The target was an FHA domain-containing protein from an Armatimonadota bacterium.

Target sequence: MRNDPSDPKRRQELEDTQLLRRALSGEAARQTQAQWATQCTVEVYDVEGNLLEMRTVPAEGLTIGRAADRDLRLPDRTVSRQHARIERVDGRYYLDDTGSLNDTLIDGEPVRGRAQLYDGATLTVGLHQLRITVR

Starting binder sequence: SRRAERFARRLRYLYEHAPSSVVPLASIRILRQSSGADRAYLLELVRELFDAIKERRRRERERERSGGGAANQ

Predicted structure:
């Protein structure tokens, strides 16, 4: 949908047209799309709401727990040693609770089996909150 | 403080009666409404209550399996 450039409210669409033009220009657009279209980011917050860490979920997934061999290590007594896992399957990201004592919550609801993650979801893992960005 | 004591009573009630899936988020919300020495006190209380629940669940699992078992915690 392309509109008359004289419409002030359509100035944003002209900027969107420039973004589209870059997407059609080849490699740079494909690179940018790949980074944005298949990325899951985890921001880890403590009980006070302070950002402790930010991680990108790698292609092989991200293990979460108190044990030292976890990809995302949360060394607190309220976190199970092997608490949860995020994995990527067919362009989607899923959360699986791997046997936690306290459950793993998505926006306040306990995970049952494997649950699909969505952009803006907040996980609860012990006394930590993990904000999810999917794009 | 009296506010911290009210929070402590809410936490003990939650840990005794609420589903365990509700307890972590409720605990976070209560802790965020406290600060300073009150929060430090309540945080240690939460950890003690968690340890008590952990031990209770281990005992329940042992009864169900009639054998030894490992918690993955």
């Amino acid at each position: 949908m392309r509109n008359d450039p004289s419409d002030p409210k359509r100035r944003q669409e002209l900027e969107d047209t420039q973004l589209l033009r870059r997407a059609l220009s080849g490699e740079a657009a494909r690179q940018t799309q790949a980074q944005w279209a298949t990325q899951c980011t985890v921001e880890v917050y403590d009980v006070e709401g302070n950002l402790l860490e930010m991680r990108t979920v790698p292609a092989e997934g991200l293990t979460i727990g108190r044990a030292a061999d976890r990809d995302l290590r949360l060394p607190d007594r309220t976190v199970s040693r092997q608490h949860a896992r995020i994995e990527r399957v067919d362009g989607r990201y899923y959360l699986d609770d791997t046997g936690s004592l306290n459950d793993t919550l998505i926006d306040g609801e306990p995970v049952r089996g494997r649950a699909q993650l969505y952009d803006g979801a907040t996980l609860t893992v012990g006394l930590h909150q993990l904000r999810i960005t999917v794009r | 403080s009296r506010r911290a004591e009210r929070f402590a009573r809410r936490l003990r009630y939650l840990y005794e009666h609420a589903p365990s899936s509700v307890v972590p988020l409720a605990s976070i919300r209560i802790l965020r409404q406290s600060s300073g020495a009150d929060r430090a006190y309540l945080l240690e209380l939460v950890r003690e209550l968690f340890d008590a629940i952990k031990e209770r669940r281990r005992r329940e699992r042992e009864r169900e399996r009639s054998g030894g078992g490992a918690a993955n915690q």

All structures and binding changes described here are computational predictions, not experimental observations.

As a result of K54R, in the binder's third helix, predicted affinity increased. The lysine had rested against target L101, whereas the arginine hydrogen-bonded to the backbone of target R77. Both lay near the like charge of target R66, so the new bond was the likelier source of the gain. This became the working design.

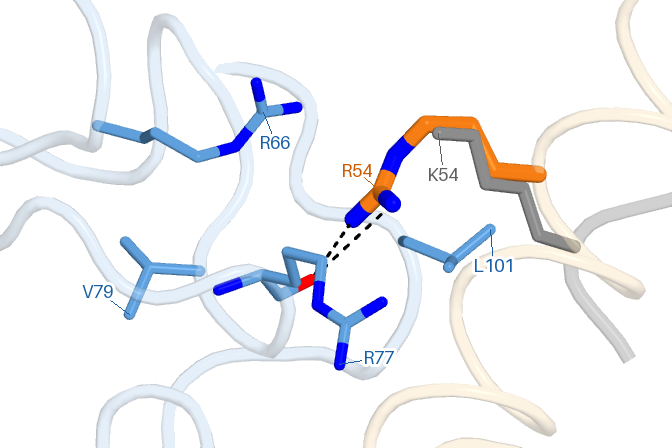
K54R, with the old side chain in gray, the new one in orange, and target R66, R77, V79 and L101 in blue. These views use one predicted model apiece and draw its polar contacts as dashes; the text counts only contacts that most of the models share.

Applied to the working design, R47G+A52L favored modelled binding, and both mutations were kept. Glycine gave up a helix 3 salt bridge to target D76 but also removed a positive charge from beside target R77, which may have relieved repulsion. Binder position 52 made no consistent target contact before or after, and its contribution was not isolated.

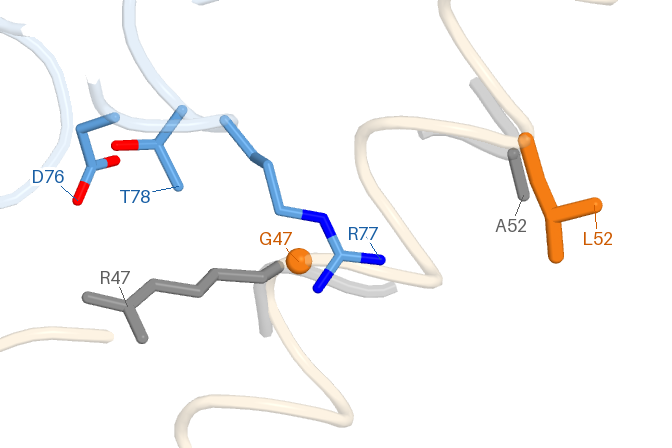
R47G+A52L, with target D76, R77 and T78.

The prediction for L31V+R54F was that binding was sharply down. In helix 2, the shorter valine still reached target V47 but no longer L127. Phenylalanine lay against target T78, V79, L101 and N102, but its ring could not supply the hydrogen bond to the R77 backbone. Either loss could have mattered, and the pair was discarded.

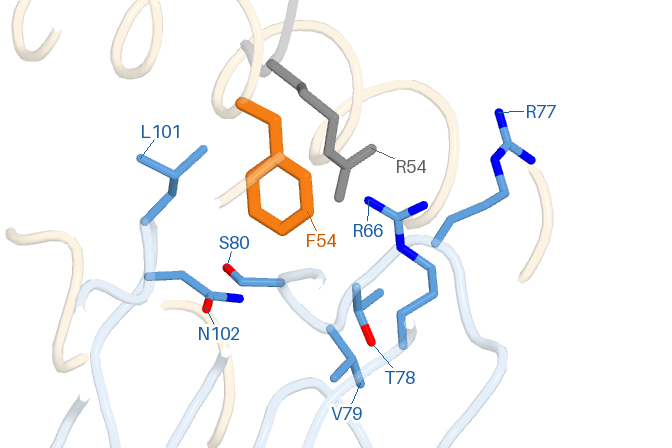
R54F, with target R77, T78, V79, L101 and N102.

Here L43V+R54A greatly lowered predicted binding and was not kept. Binder position 43, in helix 3, only grazed target V47 and L127 with either side chain. Alanine retained contact with target L101 but lost the bond to the R77 backbone, making it the more plausible cause.

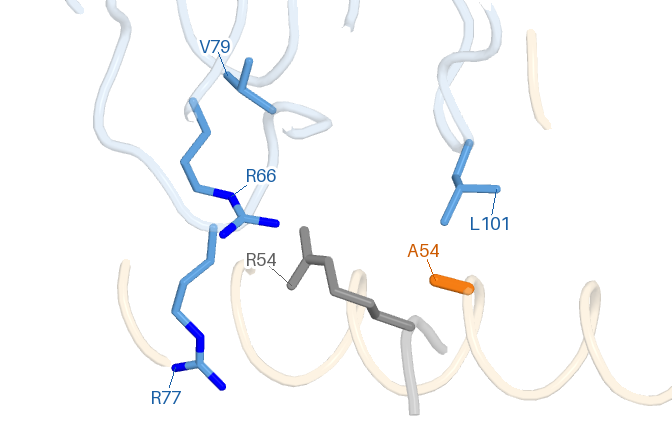
R54A, with target R66, R77, V79 and L101.

For L31F+E48I, computed binding to the target was about steady, and the working design stood. The ring at binder position 31 kept target V47 and traded L127 for the target's E48, while the binder's own position 48 only brushed target R77 in either form. Binder F50 gained contact with target G126 and L127, perhaps offsetting the hydrogen bonds that binder S20 and S21 lost with target D103.

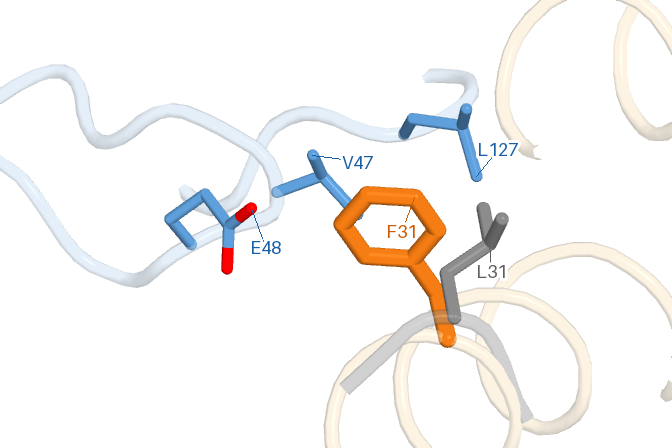
L31F, with target V47, E48 and L127.

As a result of R39M+R54F, predicted affinity decreased, and neither mutation was retained. Methionine, in helix 3, still touched target E48 but lacked the charge for the former salt bridge. Phenylalanine contacted target L101 without bonding to the R77 backbone. The decline may have reflected either missing polar interaction.

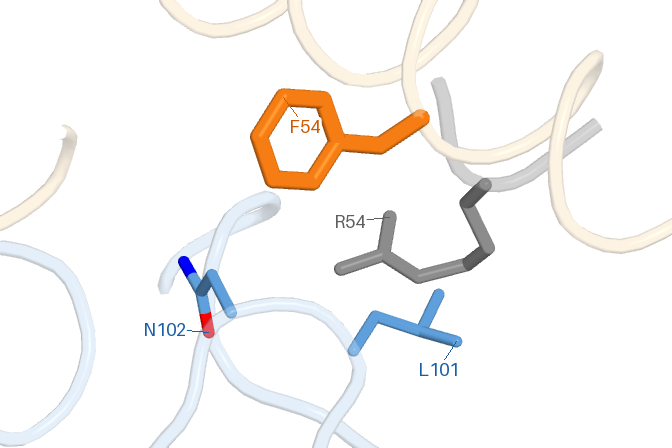
R54F, with the old binder laid onto the new pose, beside target L101 and N102.

Applied to the working design, P24E+D51Q strongly disfavored modelled binding and was dropped. Binder P24, in helix 2, had rested on target N102, and binder D51, in helix 3, had formed a salt bridge with target R77. Neutral glutamine would forfeit that charge pairing, but the variant could not be placed reliably on the target, so its contacts were unknown.

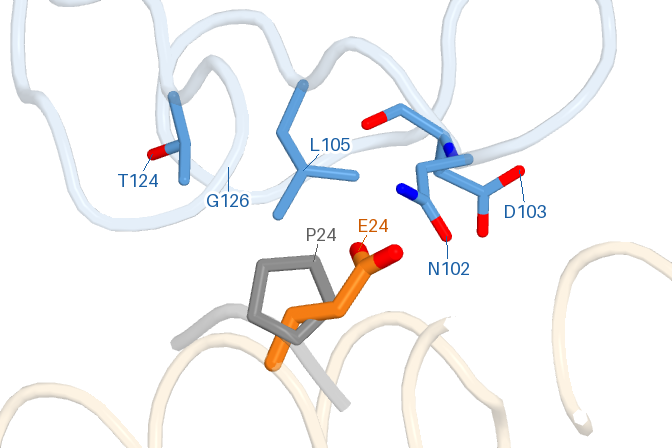
P24E, with target N102, D103, L105, T124 and G126.

The prediction for the reversion R54K was that binding was down, so arginine stayed. Lysine remained against target L101 and near R66 but did not bond to the R77 backbone, and binder S20 lost contact with target N102. This single mutation mirrored the first design and again suggested that the backbone bond was valuable.

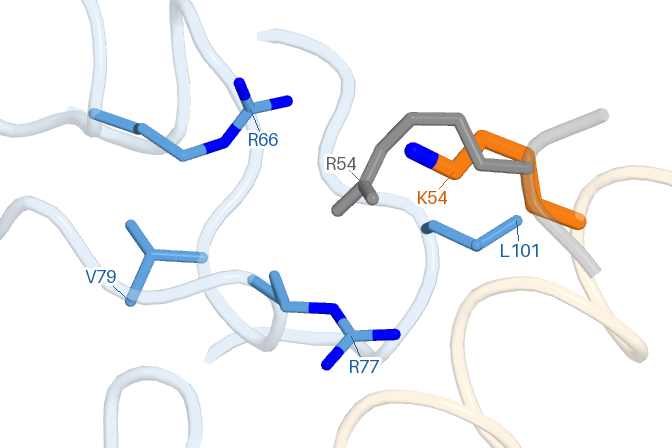
R54K, with target R66, R77, V79 and L101.

Here S27D+R32Y, both in helix 2, lowered predicted binding steeply and was set aside. Binder R32 had hydrogen-bonded to target Q129 and the backbone of V47, an arrangement tyrosine would be unlikely to reproduce. Aspartate added a charge where serine had skimmed the nonpolar target L127. No dependable complex emerged to test either explanation.

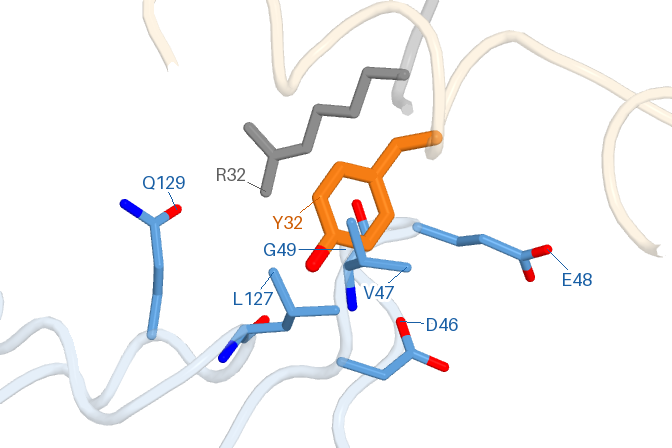
R32Y, with the variant laid onto the earlier design's pose, beside target V47, E48 and Q129.

For I28V+R57F, computed binding was much lower, and the pair was rejected. Binder I28, in helix 2, had spanned target V47, L127 and Q129, whereas the smaller valine reached only L127. In helix 3, position 57 met target L101 as either residue, so the contacts pointed more toward thinner packing at position 28.

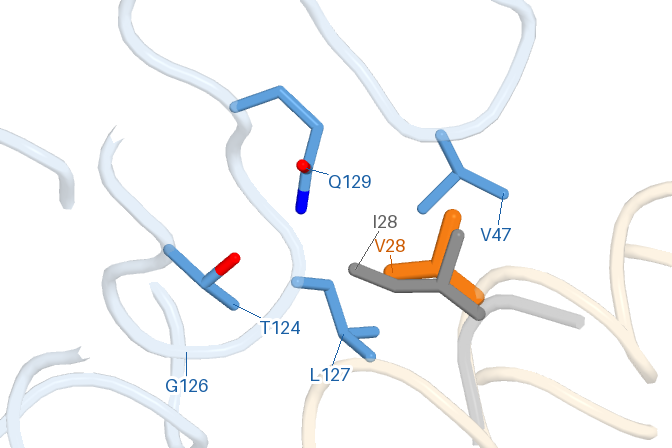
I28V, with target V47, L127 and Q129.

As a result of F50I+R54Y, predicted affinity decreased greatly, leaving the working design unchanged. The ring of binder F50, in helix 3, had covered target R77, T78 and N102, while isoleucine met T78 and L101. Tyrosine hydrogen-bonded to target S80 in place of the R77 backbone. The new contacts apparently did not make up for the old.

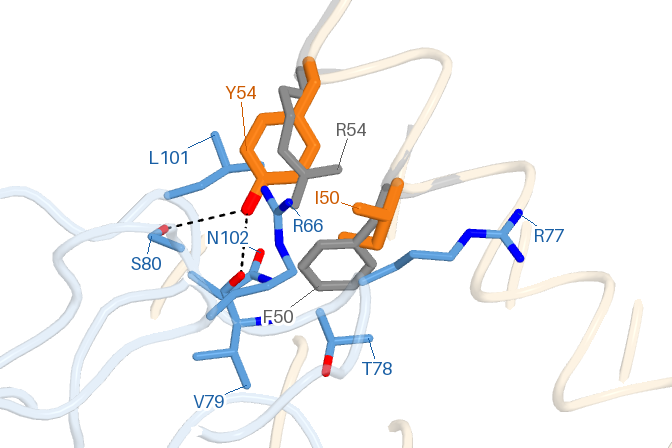
F50I+R54Y, with target R77, T78, S80, L101 and N102.

Applied to the working design, L43I+R54Q heavily disfavored modelled binding and was not adopted. Binder position 43 again stayed at the fringe of target V47 and L127. Glutamine touched target L101 but, although able to donate hydrogen bonds, made none to the R77 backbone, possibly because it was too short. Binder S20 and L25 also lost their packing with target N102 and L105, respectively.

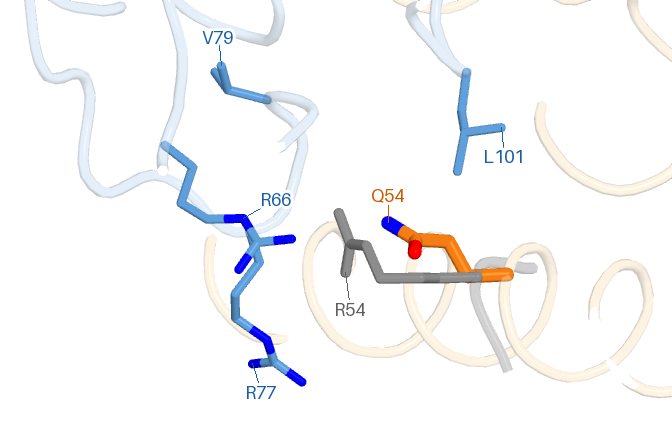
R54Q, with target R66, R77, V79 and L101.

The prediction for I28K+L31K was that binding was far down, and both mutations were discarded. The original helix 2 side chains had both lain against target V47 and L127. The variant had no reliable bound structure, but burying charged lysines against this hydrophobic patch would probably be costly.

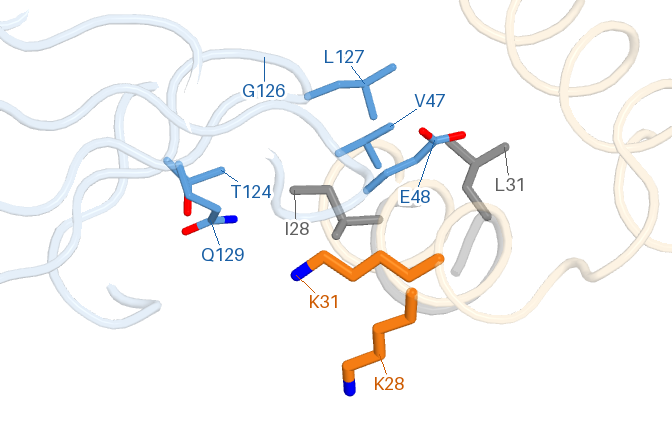
I28K+L31K, with target V47, E48, L127 and Q129.

Here I28L+D51N lowered predicted binding by a wide margin and was not kept. Leucine preserved the contacts with target V47, L127 and Q129. Asparagine still touched target R77 but could not form the salt bridge. The lost charge pairing was the more evident explanation, although a poorer fit of leucine could not be excluded.

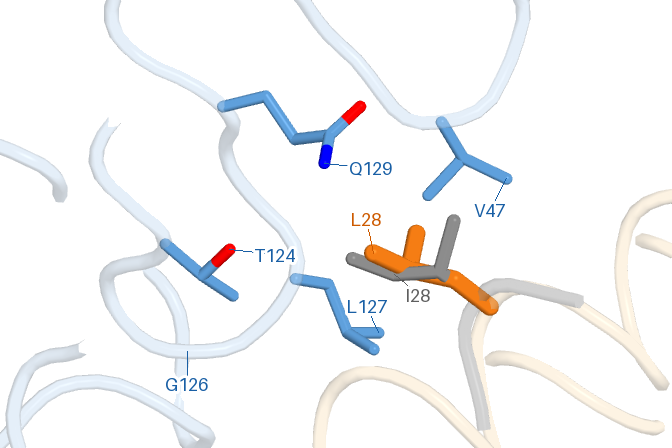
I28L, with target V47, L127 and Q129.

For P24T+R54K, computed binding was higher, and both mutations entered the working design. Where proline had pressed on target N102, threonine lightly touched N102, L105, T124 and G126. Lysine, unlike in the lone reversion, kept the hydrogen bond to the backbone of target R77 while contacting L101 and N102. Binder S21 gained target L105, and binder F50 gained target G126 and L127. Because R54K alone had been unfavorable, replacing the proline probably let the binder settle into a better fit.

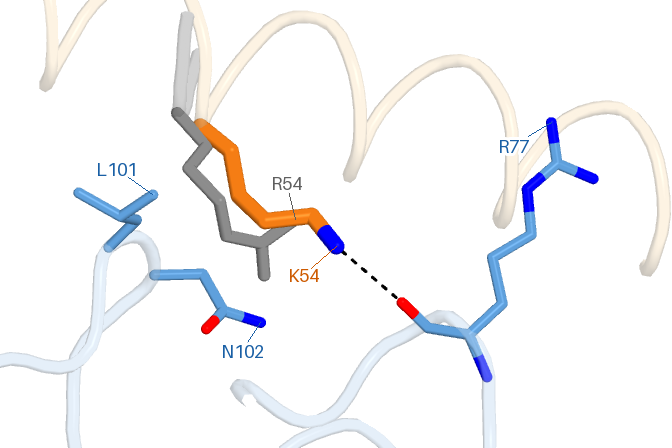
R54K, with the old binder laid onto the new pose, beside target R77, L101 and N102.

As a result of F50L, predicted affinity decreased, so phenylalanine was retained. Its ring had reached target T78, N102, G126 and L127, whereas leucine held only T78 and L127. Binder L31 also lost contact with target L127. This site appeared to need the breadth of the ring as well as hydrophobicity.

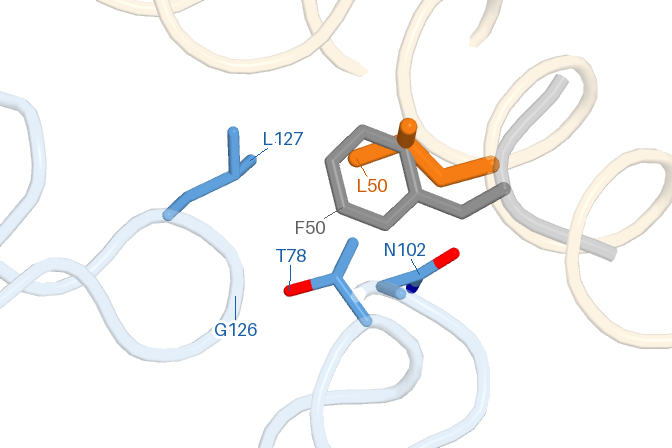
F50L, with target T78, N102, G126 and L127.

Applied to the working design, V46Y+G47N in helix 3 strongly disfavored modelled binding and was dropped. Tyrosine kept valine's contact with target L127, adding T78 and a hydrogen bond to N102, and the backbone of binder N47 bonded to target R77. However, binder S20, S21 and L31 lost interactions with target D103, P110 and L127, respectively. The added bulk may have displaced helix 2.

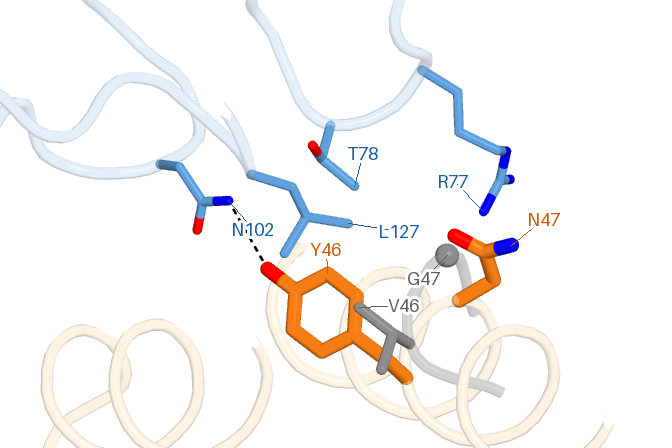
V46Y+G47N, with target R77, T78, N102 and L127.

The prediction for S21N+R39F was that binding was up, and the pair was carried forward. Asparagine, in helix 2, kept serine's contacts with target L105 and P110 and added a hydrogen bond to the backbone of G108. Phenylalanine gave up the salt bridge to target E48 but lay against both E48 and the hydrophobic V47. Either the new bond or the wider nonpolar contact could have supplied the gain.

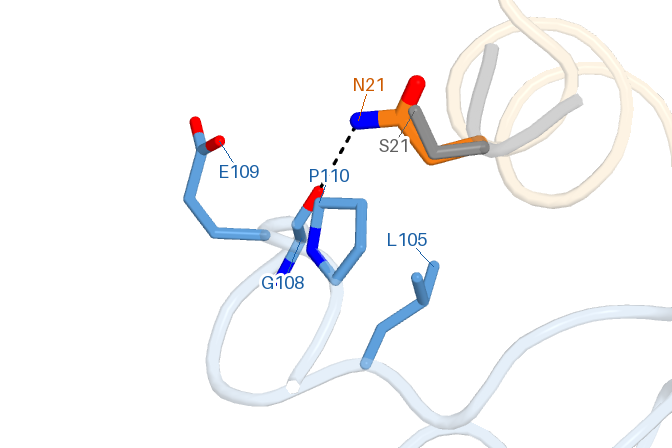
S21N, with target L105, G108, E109 and P110.

Here R32M+F39M lowered predicted binding severely and was rejected. Methionine could not replace the hydrogen bonds from binder R32 to target Q129 and the V47 backbone, and the ring that had covered target V47 and E48 was also gone. The variant's placement was too uncertain to show which loss mattered more.

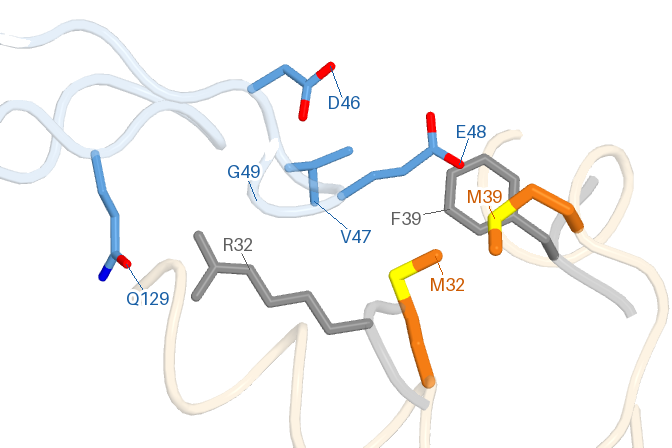
R32M+F39M, with the variant laid onto the earlier design's pose, beside target V47, E48 and Q129.

The best design overall carried S21N+P24T+R39F+R47G+A52L, with position 54 back at its original lysine. It was predicted to bind far better than the starting binder, and its interface was modelled with confidence.

Final binder sequence: SRRAERFARRLRYLYEHAPSNVVTLASIRILRQSSGADFAYLLELVGELFDLIKERRRRERERERSGGGAANQ

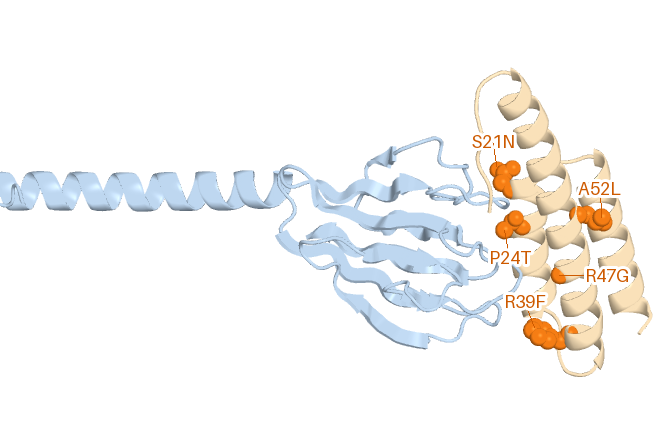
The final complex, with the target in pale blue, the binder in pale orange, and side chains that differ from the start as orange spheres.

Taken together, the predictions favored nonpolar cover of the target's V47 and L127 patch by binder I28, L31, F39 and V46, with a broad aromatic ring at position 50 extending to target T78, N102 and G126. Around this core they favored arginine at binder position 32, bonding to target Q129 and the V47 backbone, and an acidic residue at 51, which paired with target R77 as binder E44 did. Position 54 did best with a long, basic donor that reached the backbone of target R77: arginine, or lysine when accompanied by binder T24. Small polar residues at binder positions 20 and 21 supplied bonds to target D103 and G108.

The predictions disfavored leucine at binder position 50 and side chains at 54 that missed the backbone bond. On the less certain evidence of paired mutations, they also argued against charged or smaller residues at 28 and 31, replacing R32, neutralizing D51, and adding bulk at 46 and 47.